# Nanobody mutations at a helix and strand site on a flavodoxin domain

The site on this flavodoxin domain protein from Rhodobacterales poses a mixed chemical problem. A strand offers backbone hydrogen bonds, while the helices and loops around it set nonpolar side chains among charged ones. A binder has to cover the nonpolar surface without leaving buried polar groups unpaired. The structures and binding outcomes described here are all computed, and none is measured.

Target sequence: MKGAIYFISKYGSTAQYANWIGNASGLPVRCVNNSNVDPMAYDFLVIASPVVFGKLLIGEWVKDNLAAIDGKPVIMVTVSGPQLDPDLDTWLGDSLPPELVSRMKHIALRGRRVFRNLTWYDRLMLRVEAMRARDQSARKEKLEDFDFVDKSCIYPVENLAREMQLSKAAHPHILS

Starting nanobody (VHH) sequence: EVQLVESGGGLVQAGGSLRLSCVASGIIFSLFHMAWYRQPPGNERDWVATIYAGIKKYADSVKGRFTVSRDNAKNTLYLQMNSLEPEDTATYYCWDKTFDIWGQGTLVTVSS

Numbering is sequential along each chain and follows no antibody scheme. Every mutation is in the binder, and each variant is built on and compared with the running best, initially the starting design.

## Tyr52→Phe/Thr98→Tyr

Tyr52 in CDR2 rests on target Val101 and Ser102, while Thr98 in CDR3 lies against target Lys105 and hydrogen-bonds to it through the backbone. The predicted effect of mutating both is strongly negative. No reliable pose emerges. A ring at 98 may crowd the strand, but the lost hydroxyl at 52 could also matter.

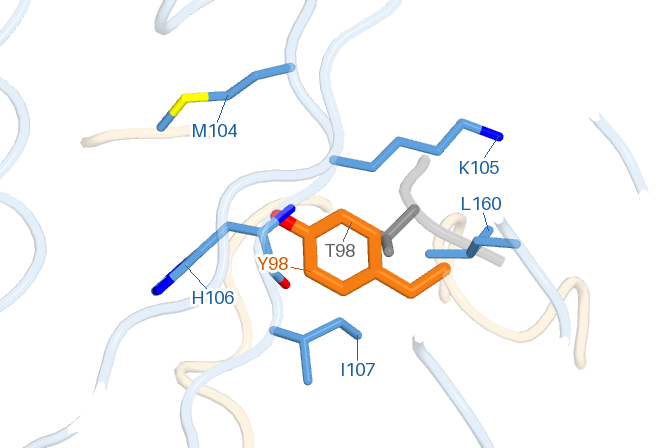
Thr98→Tyr is shown near target Met104 to Ile107 and Leu160, with the old side chain gray, the new one orange and target residues blue. Here and below, any dashes link polar atoms that lie close in one sampled model; the text goes by what most predictions agree on, which may be fewer bonds.

## Ala53→Lys/Thr98→Asp

Ala53 in CDR2 only grazes target Asp89, Gly93 and Val101, and Thr98 holds target Lys105. Predicted binding is much weaker, and the binder is not placed with confidence. Although each new charge has an opposite charge nearby, the cost of removing water from them may outweigh any pairing.

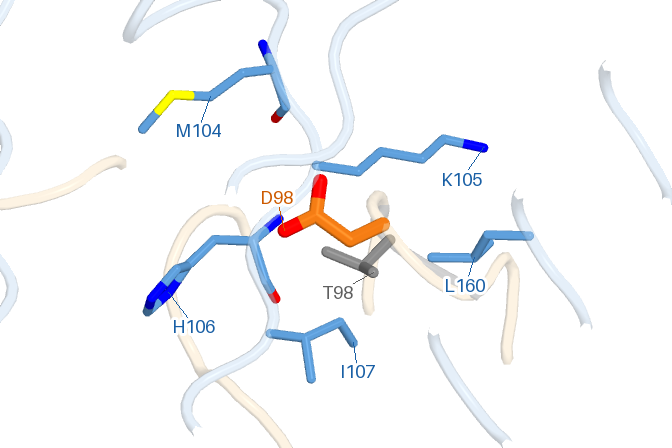
Thr98→Asp, overlaid on the earlier pose, is shown with target Met104 to Ile107 and Leu160.

## Ile28→Thr

Ile28 in CDR1 makes no consistent contact with the target. Computed binding goes down with threonine, and the pose becomes uncertain. The contacts do not explain this, though an effect on loop shape is possible.

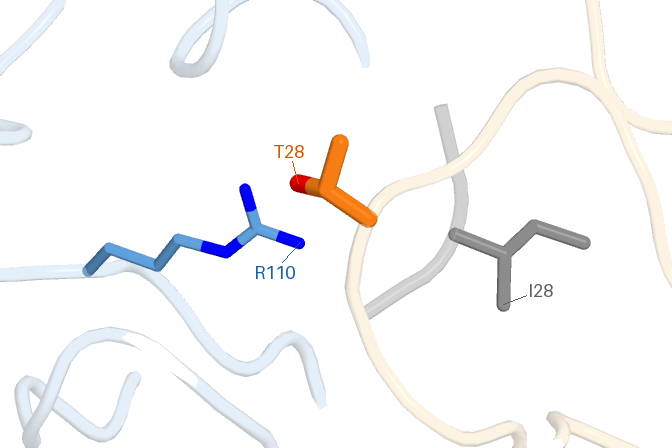
Ile28→Thr, overlaid on the earlier pose, is shown with target Arg110.

## Phe29→Leu/Phe99→Arg

Phe29 in CDR1 covers target Ala108, Leu109, Arg110 and Cys153, and Phe99 in CDR3 covers target Ile107, Pro156 and Leu160. The calculation strongly disfavors this variant and finds no dependable pose. Arginine is probably a poor match for the nonpolar patch at 99, although the two mutations cannot be separated.

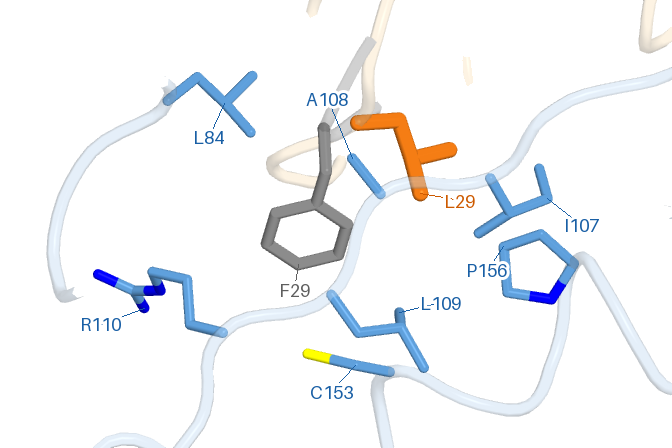
Phe29→Leu is shown with target Leu84, Ile107 to Arg110, Cys153 and Pro156.

## Lys97→Arg/Phe99→Asn

Lys97 in CDR3 donates a hydrogen bond to the backbone of target Ser102, and Phe99 occupies the patch around target Ile107. Computed binding falls sharply, leaving no convincing arrangement of the chains. Arginine preserves the charge at 97, so replacing the ring with a small amide is the likelier cause, though this is not isolated.

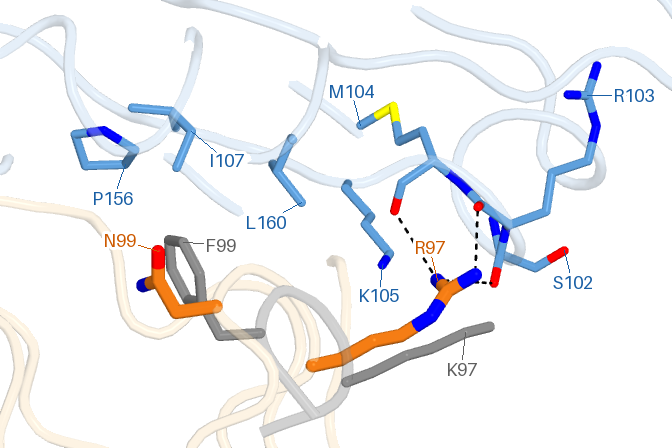
Lys97→Arg/Phe99→Asn is shown with target Ser102 to Lys105, Ile107, Pro156 and Leu160.

## Phe29→Thr/Lys97→Asp

These mutations remove the ring lying over target Ala108 to Arg110 and the amine bonded to target Ser102. The predicted effect is large and positive, and the variant becomes the running best.

The pose shifts. Thr29 pairs backbone to backbone with target Ala108, while Asp97 forms a salt bridge and a backbone hydrogen bond with target Lys105 and touches Ile174. Binder His33 gains hydrogen bonds to the backbone of target Val101 and Met104, and framework Asn72 gains one to that of Pro86. Binder Ser30 loses its bond to target His106, and Thr98 its backbone bond to Lys105. A smaller residue at 29 may let CDR1 approach the strand, and the charge reversal may suit Lys105, but neither mutation can be credited alone.

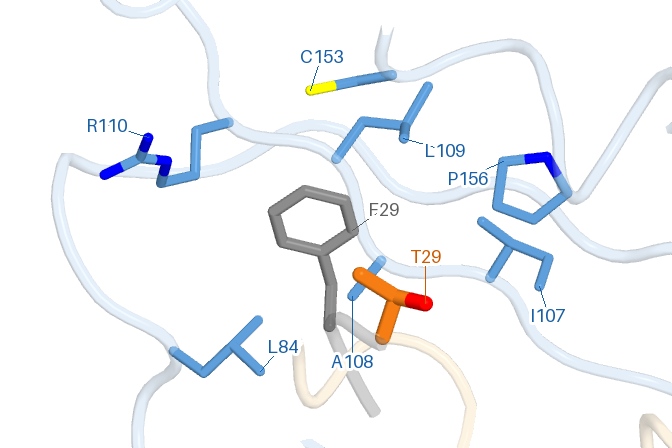
Phe29→Thr is shown with target Leu84, Ile107 to Arg110, Cys153 and Pro156.

## Thr29→Phe/Thr50→Phe

Thr29 pairs with the backbone of target Ala108, and Thr50 in CDR2 just reaches target Ile174. With both enlarged, predicted binding is far weaker and no pose is well supported. The restored ring at 29 may not fit the shifted arrangement, or the ring at 50 may cause crowding of its own.

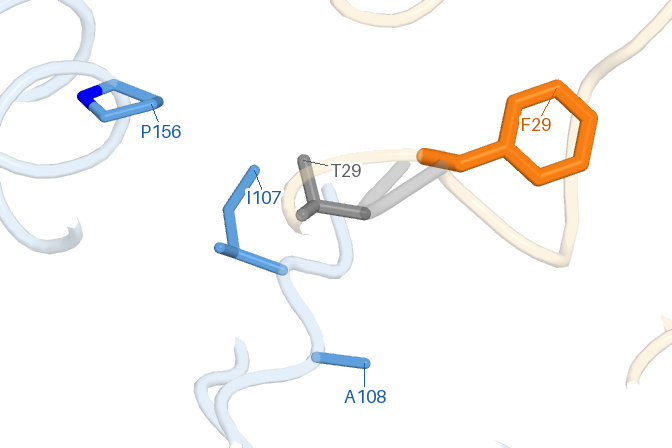
Thr29→Phe is shown with target Ile107, Ala108 and Pro156.

## Asp97→Leu

Asp97 makes the salt bridge and backbone bond to target Lys105 and contacts Ile174. Leucine is favored by the calculation and is carried forward.

Leu97 retains the backbone bond and lies against target Arg103 and Lys105. Binder Ser30 and Thr98 recover their bonds to target His106 and Lys105, respectively, while His33 loses its two backbone partners and Phe99 leaves target Pro156. Arginine and lysine have long hydrocarbon stems, and covering these appears to be worth more than an exposed salt bridge.

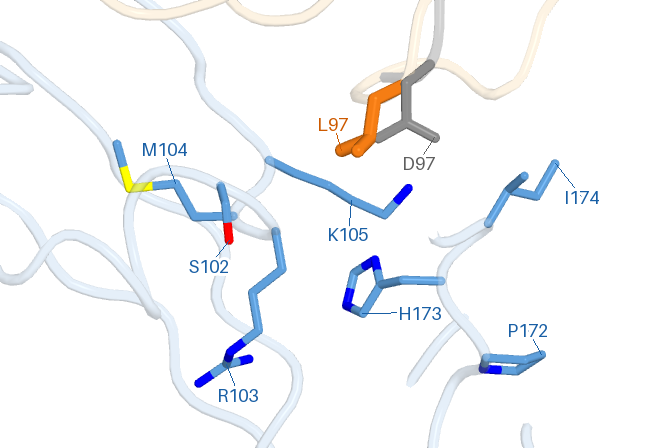
Asp97→Leu is shown with target Ser102 to Lys105 and Pro172 to Ile174.

## Phe99→Tyr

Phe99 now rests on target Ile107. Adding a hydroxyl leaves predicted binding essentially unchanged, and the running best keeps phenylalanine. Tyr99 makes the same contact, which suggests that the ring does the work and the hydroxyl is simply tolerated.

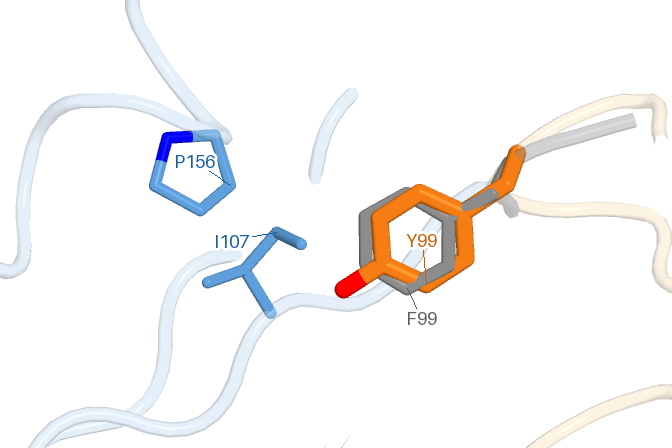
Phe99→Tyr is shown with target Ile107 and Pro156.

## Leu97→Gln

Leu97 lies along target Arg103 and Lys105, with a backbone bond to the latter. Computed binding drops steeply with glutamine. The backbone bond survives but the packing does not, implying that a polar side chain of similar size cannot replace leucine's nonpolar contact.

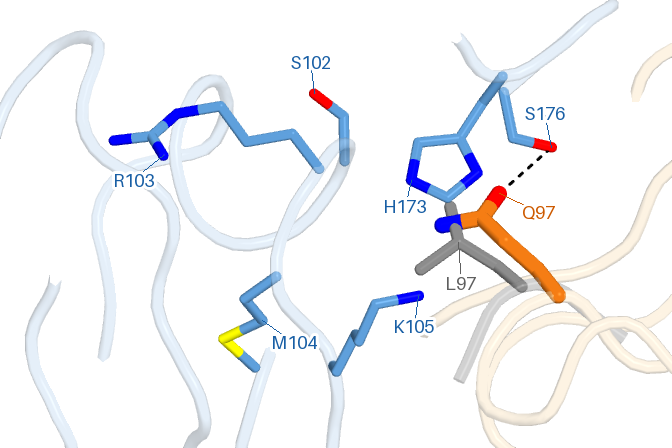
Leu97→Gln is shown with target Ser102 to Lys105, His173 and Ser176.

## Thr29→Ser/Thr98→Asn

Thr29 bonds to target Ala108 and touches Ile107. Thr98 touches target Lys105 and Ile107 and hydrogen-bonds to Lys105 and the His106 backbone. The variant is heavily disfavored by the calculation.

Ser29 only brushes target Leu84, and Asn98 keeps its hydrogen bonds but leaves Ile107. Binder Ser30 loses target His106 and Phe32 loses Asp89 and Val101, although Phe99 regains Pro156 and Leu160. CDR1 seems to loosen, perhaps because one or both threonine methyl groups help seat the binder on the strand.

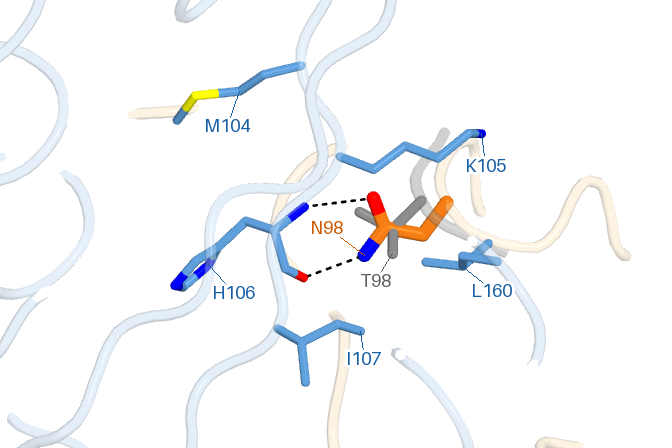
Thr98→Asn is shown with target Met104 to Ile107 and Leu160.

## Thr98→Met

Thr98 combines packing and hydrogen bonding along target Lys105 to Ile107. Methionine alone has a strongly negative predicted effect, and no trustworthy pose remains. Its longer side chain lacks a hydroxyl and probably can neither fit as closely nor bond to the His106 backbone.

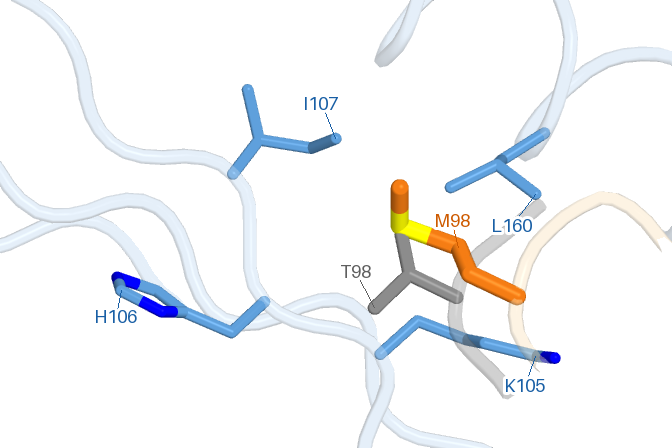
Thr98→Met is shown with target Lys105 to Ile107 and Leu160.

## Ile28→Thr/Ser30→Leu

In CDR1, Ile28 skims target Leu84, while Ser30 touches target His106 and hydrogen-bonds to its side chain and backbone. Predicted binding is stronger, and both mutations enter the running best.

Leu30 gives up those bonds but packs against target Leu88, Asp89 and His106, spanning helix and strand. Thr28 only skims target Leu84 and Ala108, and binder Thr29 adds a hydrogen bond to the Ala108 backbone. The contacts point toward the extra surface buried by Leu30, but that mutation is not tested alone, and Thr28 may act differently than it does in the starting design.

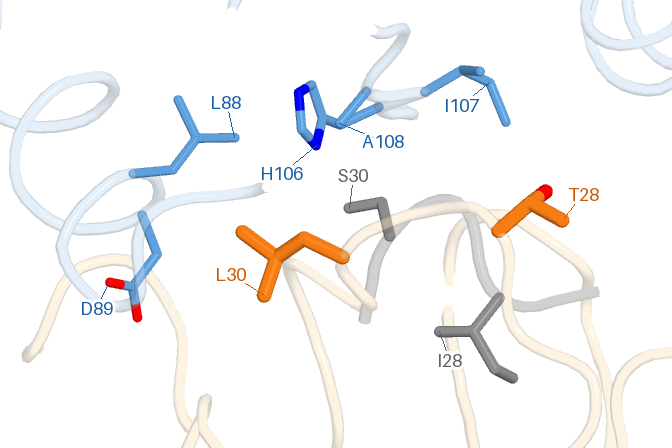
Ile28→Thr/Ser30→Leu is shown with target Leu88, Asp89 and His106 to Ala108.

## Leu30→Ser/Leu97→Phe

Leu30 spans target Leu88, Asp89 and His106, and Leu97 touches target Arg103 and bonds to Lys105. Computed binding goes down by a wide margin. Ser30 makes only glancing contact with target His106 and Ala108, while Phe97 lies on Arg103 and Met104 without the Lys105 bond. Lost packing at 30 and excess bulk at 97 are both plausible causes.

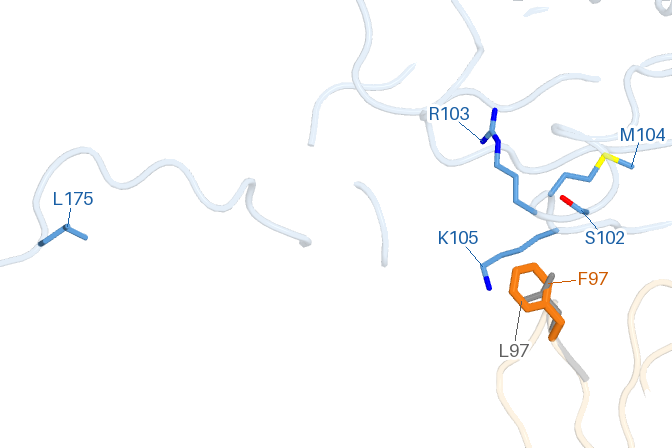
Leu97→Phe is shown with target Ser102 to Lys105 and Leu175.

## Leu97→Thr

This mutation shortens the side chain that rests on target Arg103. The predicted effect is negative. Thr97 keeps the backbone bond to target Lys105 but no longer packs on Arg103. Binder His33 regains its bonds to the backbone of target Val101 and Met104, but Thr98 loses its hold on Lys105 and His106. Leucine's reach therefore seems to help position its neighbor on the strand.

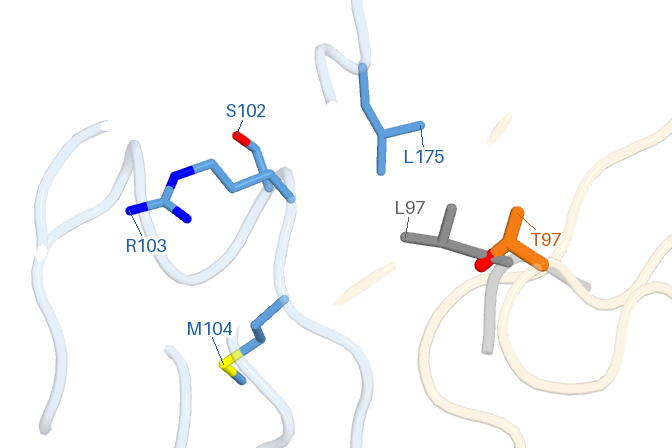
Leu97→Thr is shown with target Ser102 to Met104 and Leu175.

## Tyr52→His

Tyr52 covers target Val101 and Ser102 on a helix. Predicted binding is much weaker with histidine. His52 touches the same residues, and binder Leu30 loses contact with target His106. These changes hardly account for so large an effect, though a smaller, more polar ring may shield Val101 less well.

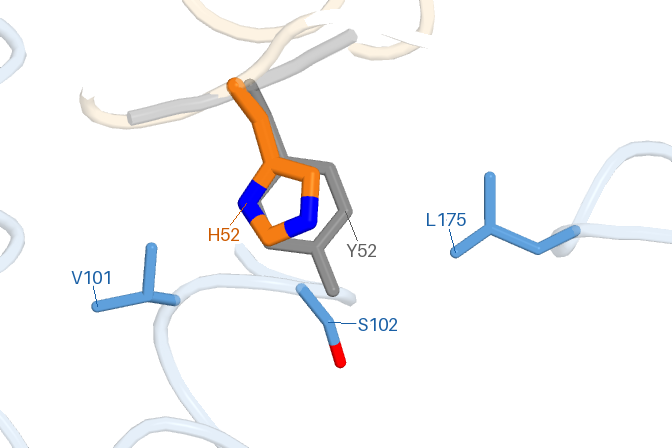
Tyr52→His is shown with target Val101, Ser102 and Leu175.

## Leu97→Ile/Thr98→Val

Together, Leu97 and Thr98 contact target Arg103, Lys105 and His106. Although both replacements preserve size, the calculation strongly disfavors them and yields no reliable pose. Valine lacks threonine's hydroxyl, and isoleucine branches closer to the backbone than leucine. Either could disturb pairing with the strand.

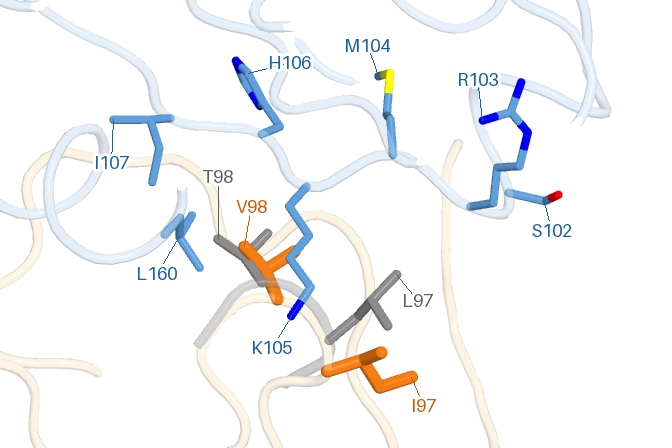
Leu97→Ile/Thr98→Val is shown with target Ser102 to Ile107 and Leu160.

## Gly54→Leu

Gly54 in CDR2 makes marginal contact with target Asp89. Computed binding goes down with leucine. Leu54 merely grazes target Thr90, framework Arg70 gains packing on target Asp89, and binder His33 loses packing on target Ser102. The added side chain buries little and may restrict a turn that suits glycine.

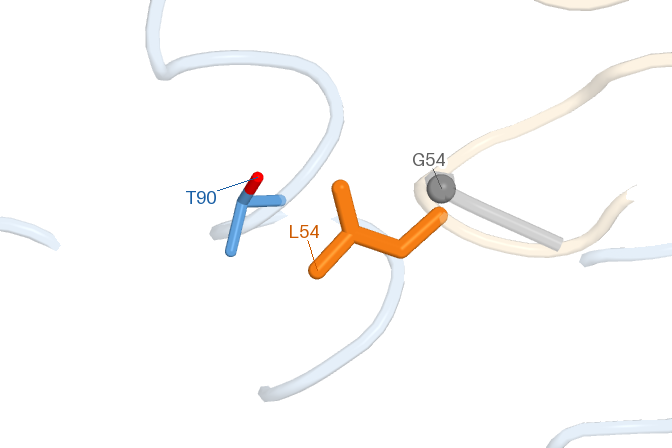
Gly54→Leu is shown with target Thr90.

## The final design

The best design overall carries Ile28→Thr/Phe29→Thr/Ser30→Leu/Lys97→Leu. Its predicted binding is much stronger than that of the starting design, and its interface is modelled with confidence.

Final sequence: EVQLVESGGGLVQAGGSLRLSCVASGITTLLFHMAWYRQPPGNERDWVATIYAGIKKYADSVKGRFTVSRDNAKNTLYLQMNSLEPEDTATYYCWDLTFDIWGQGTLVTVSS

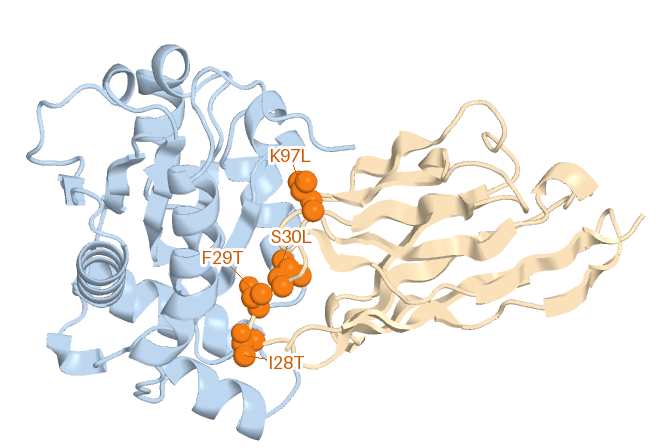
The whole final complex is shown with the target pale blue, the binder pale orange and side chains that differ from the start as orange spheres.

## What this target wants from a binder

The predictions favor hydrogen bonding along the target strand from Lys105 to Ala108, flanked by nonpolar packing. Threonines at binder positions 29 and 98 supply compact side chains that bond to the backbone of target Ala108 and His106, respectively. Leucine is preferred at 97, where it covers target Arg103 and keeps a backbone bond to Lys105. Leucine at 30, introduced together with Thr28, bridges target Leu88 and His106.

Aromatic residues complete the packing: Tyr52 on target Val101 and Ser102, phenylalanine or tyrosine at 99 on target Ile107, and Phe32 among target Asp89, Leu92, Val101, Met104 and His106. Binder His33 and Asn72 bond to the backbone of target Ser102 and Pro86, and Arg70 forms a salt bridge with target Asp89. These three and Phe32 are never varied, so their ideal side chains remain unknown.

Single mutations argue against aspartate, glutamine or threonine in place of Leu97, and against methionine at 98, histidine at 52 and leucine at 54. Paired mutations suggest, less firmly, avoiding other replacements of Thr98, serine or a ring at 29, and nonaromatic polar residues at 99. Even beside the target's charged residues, the calculation can prefer a well-fitted nonpolar side chain to a salt bridge.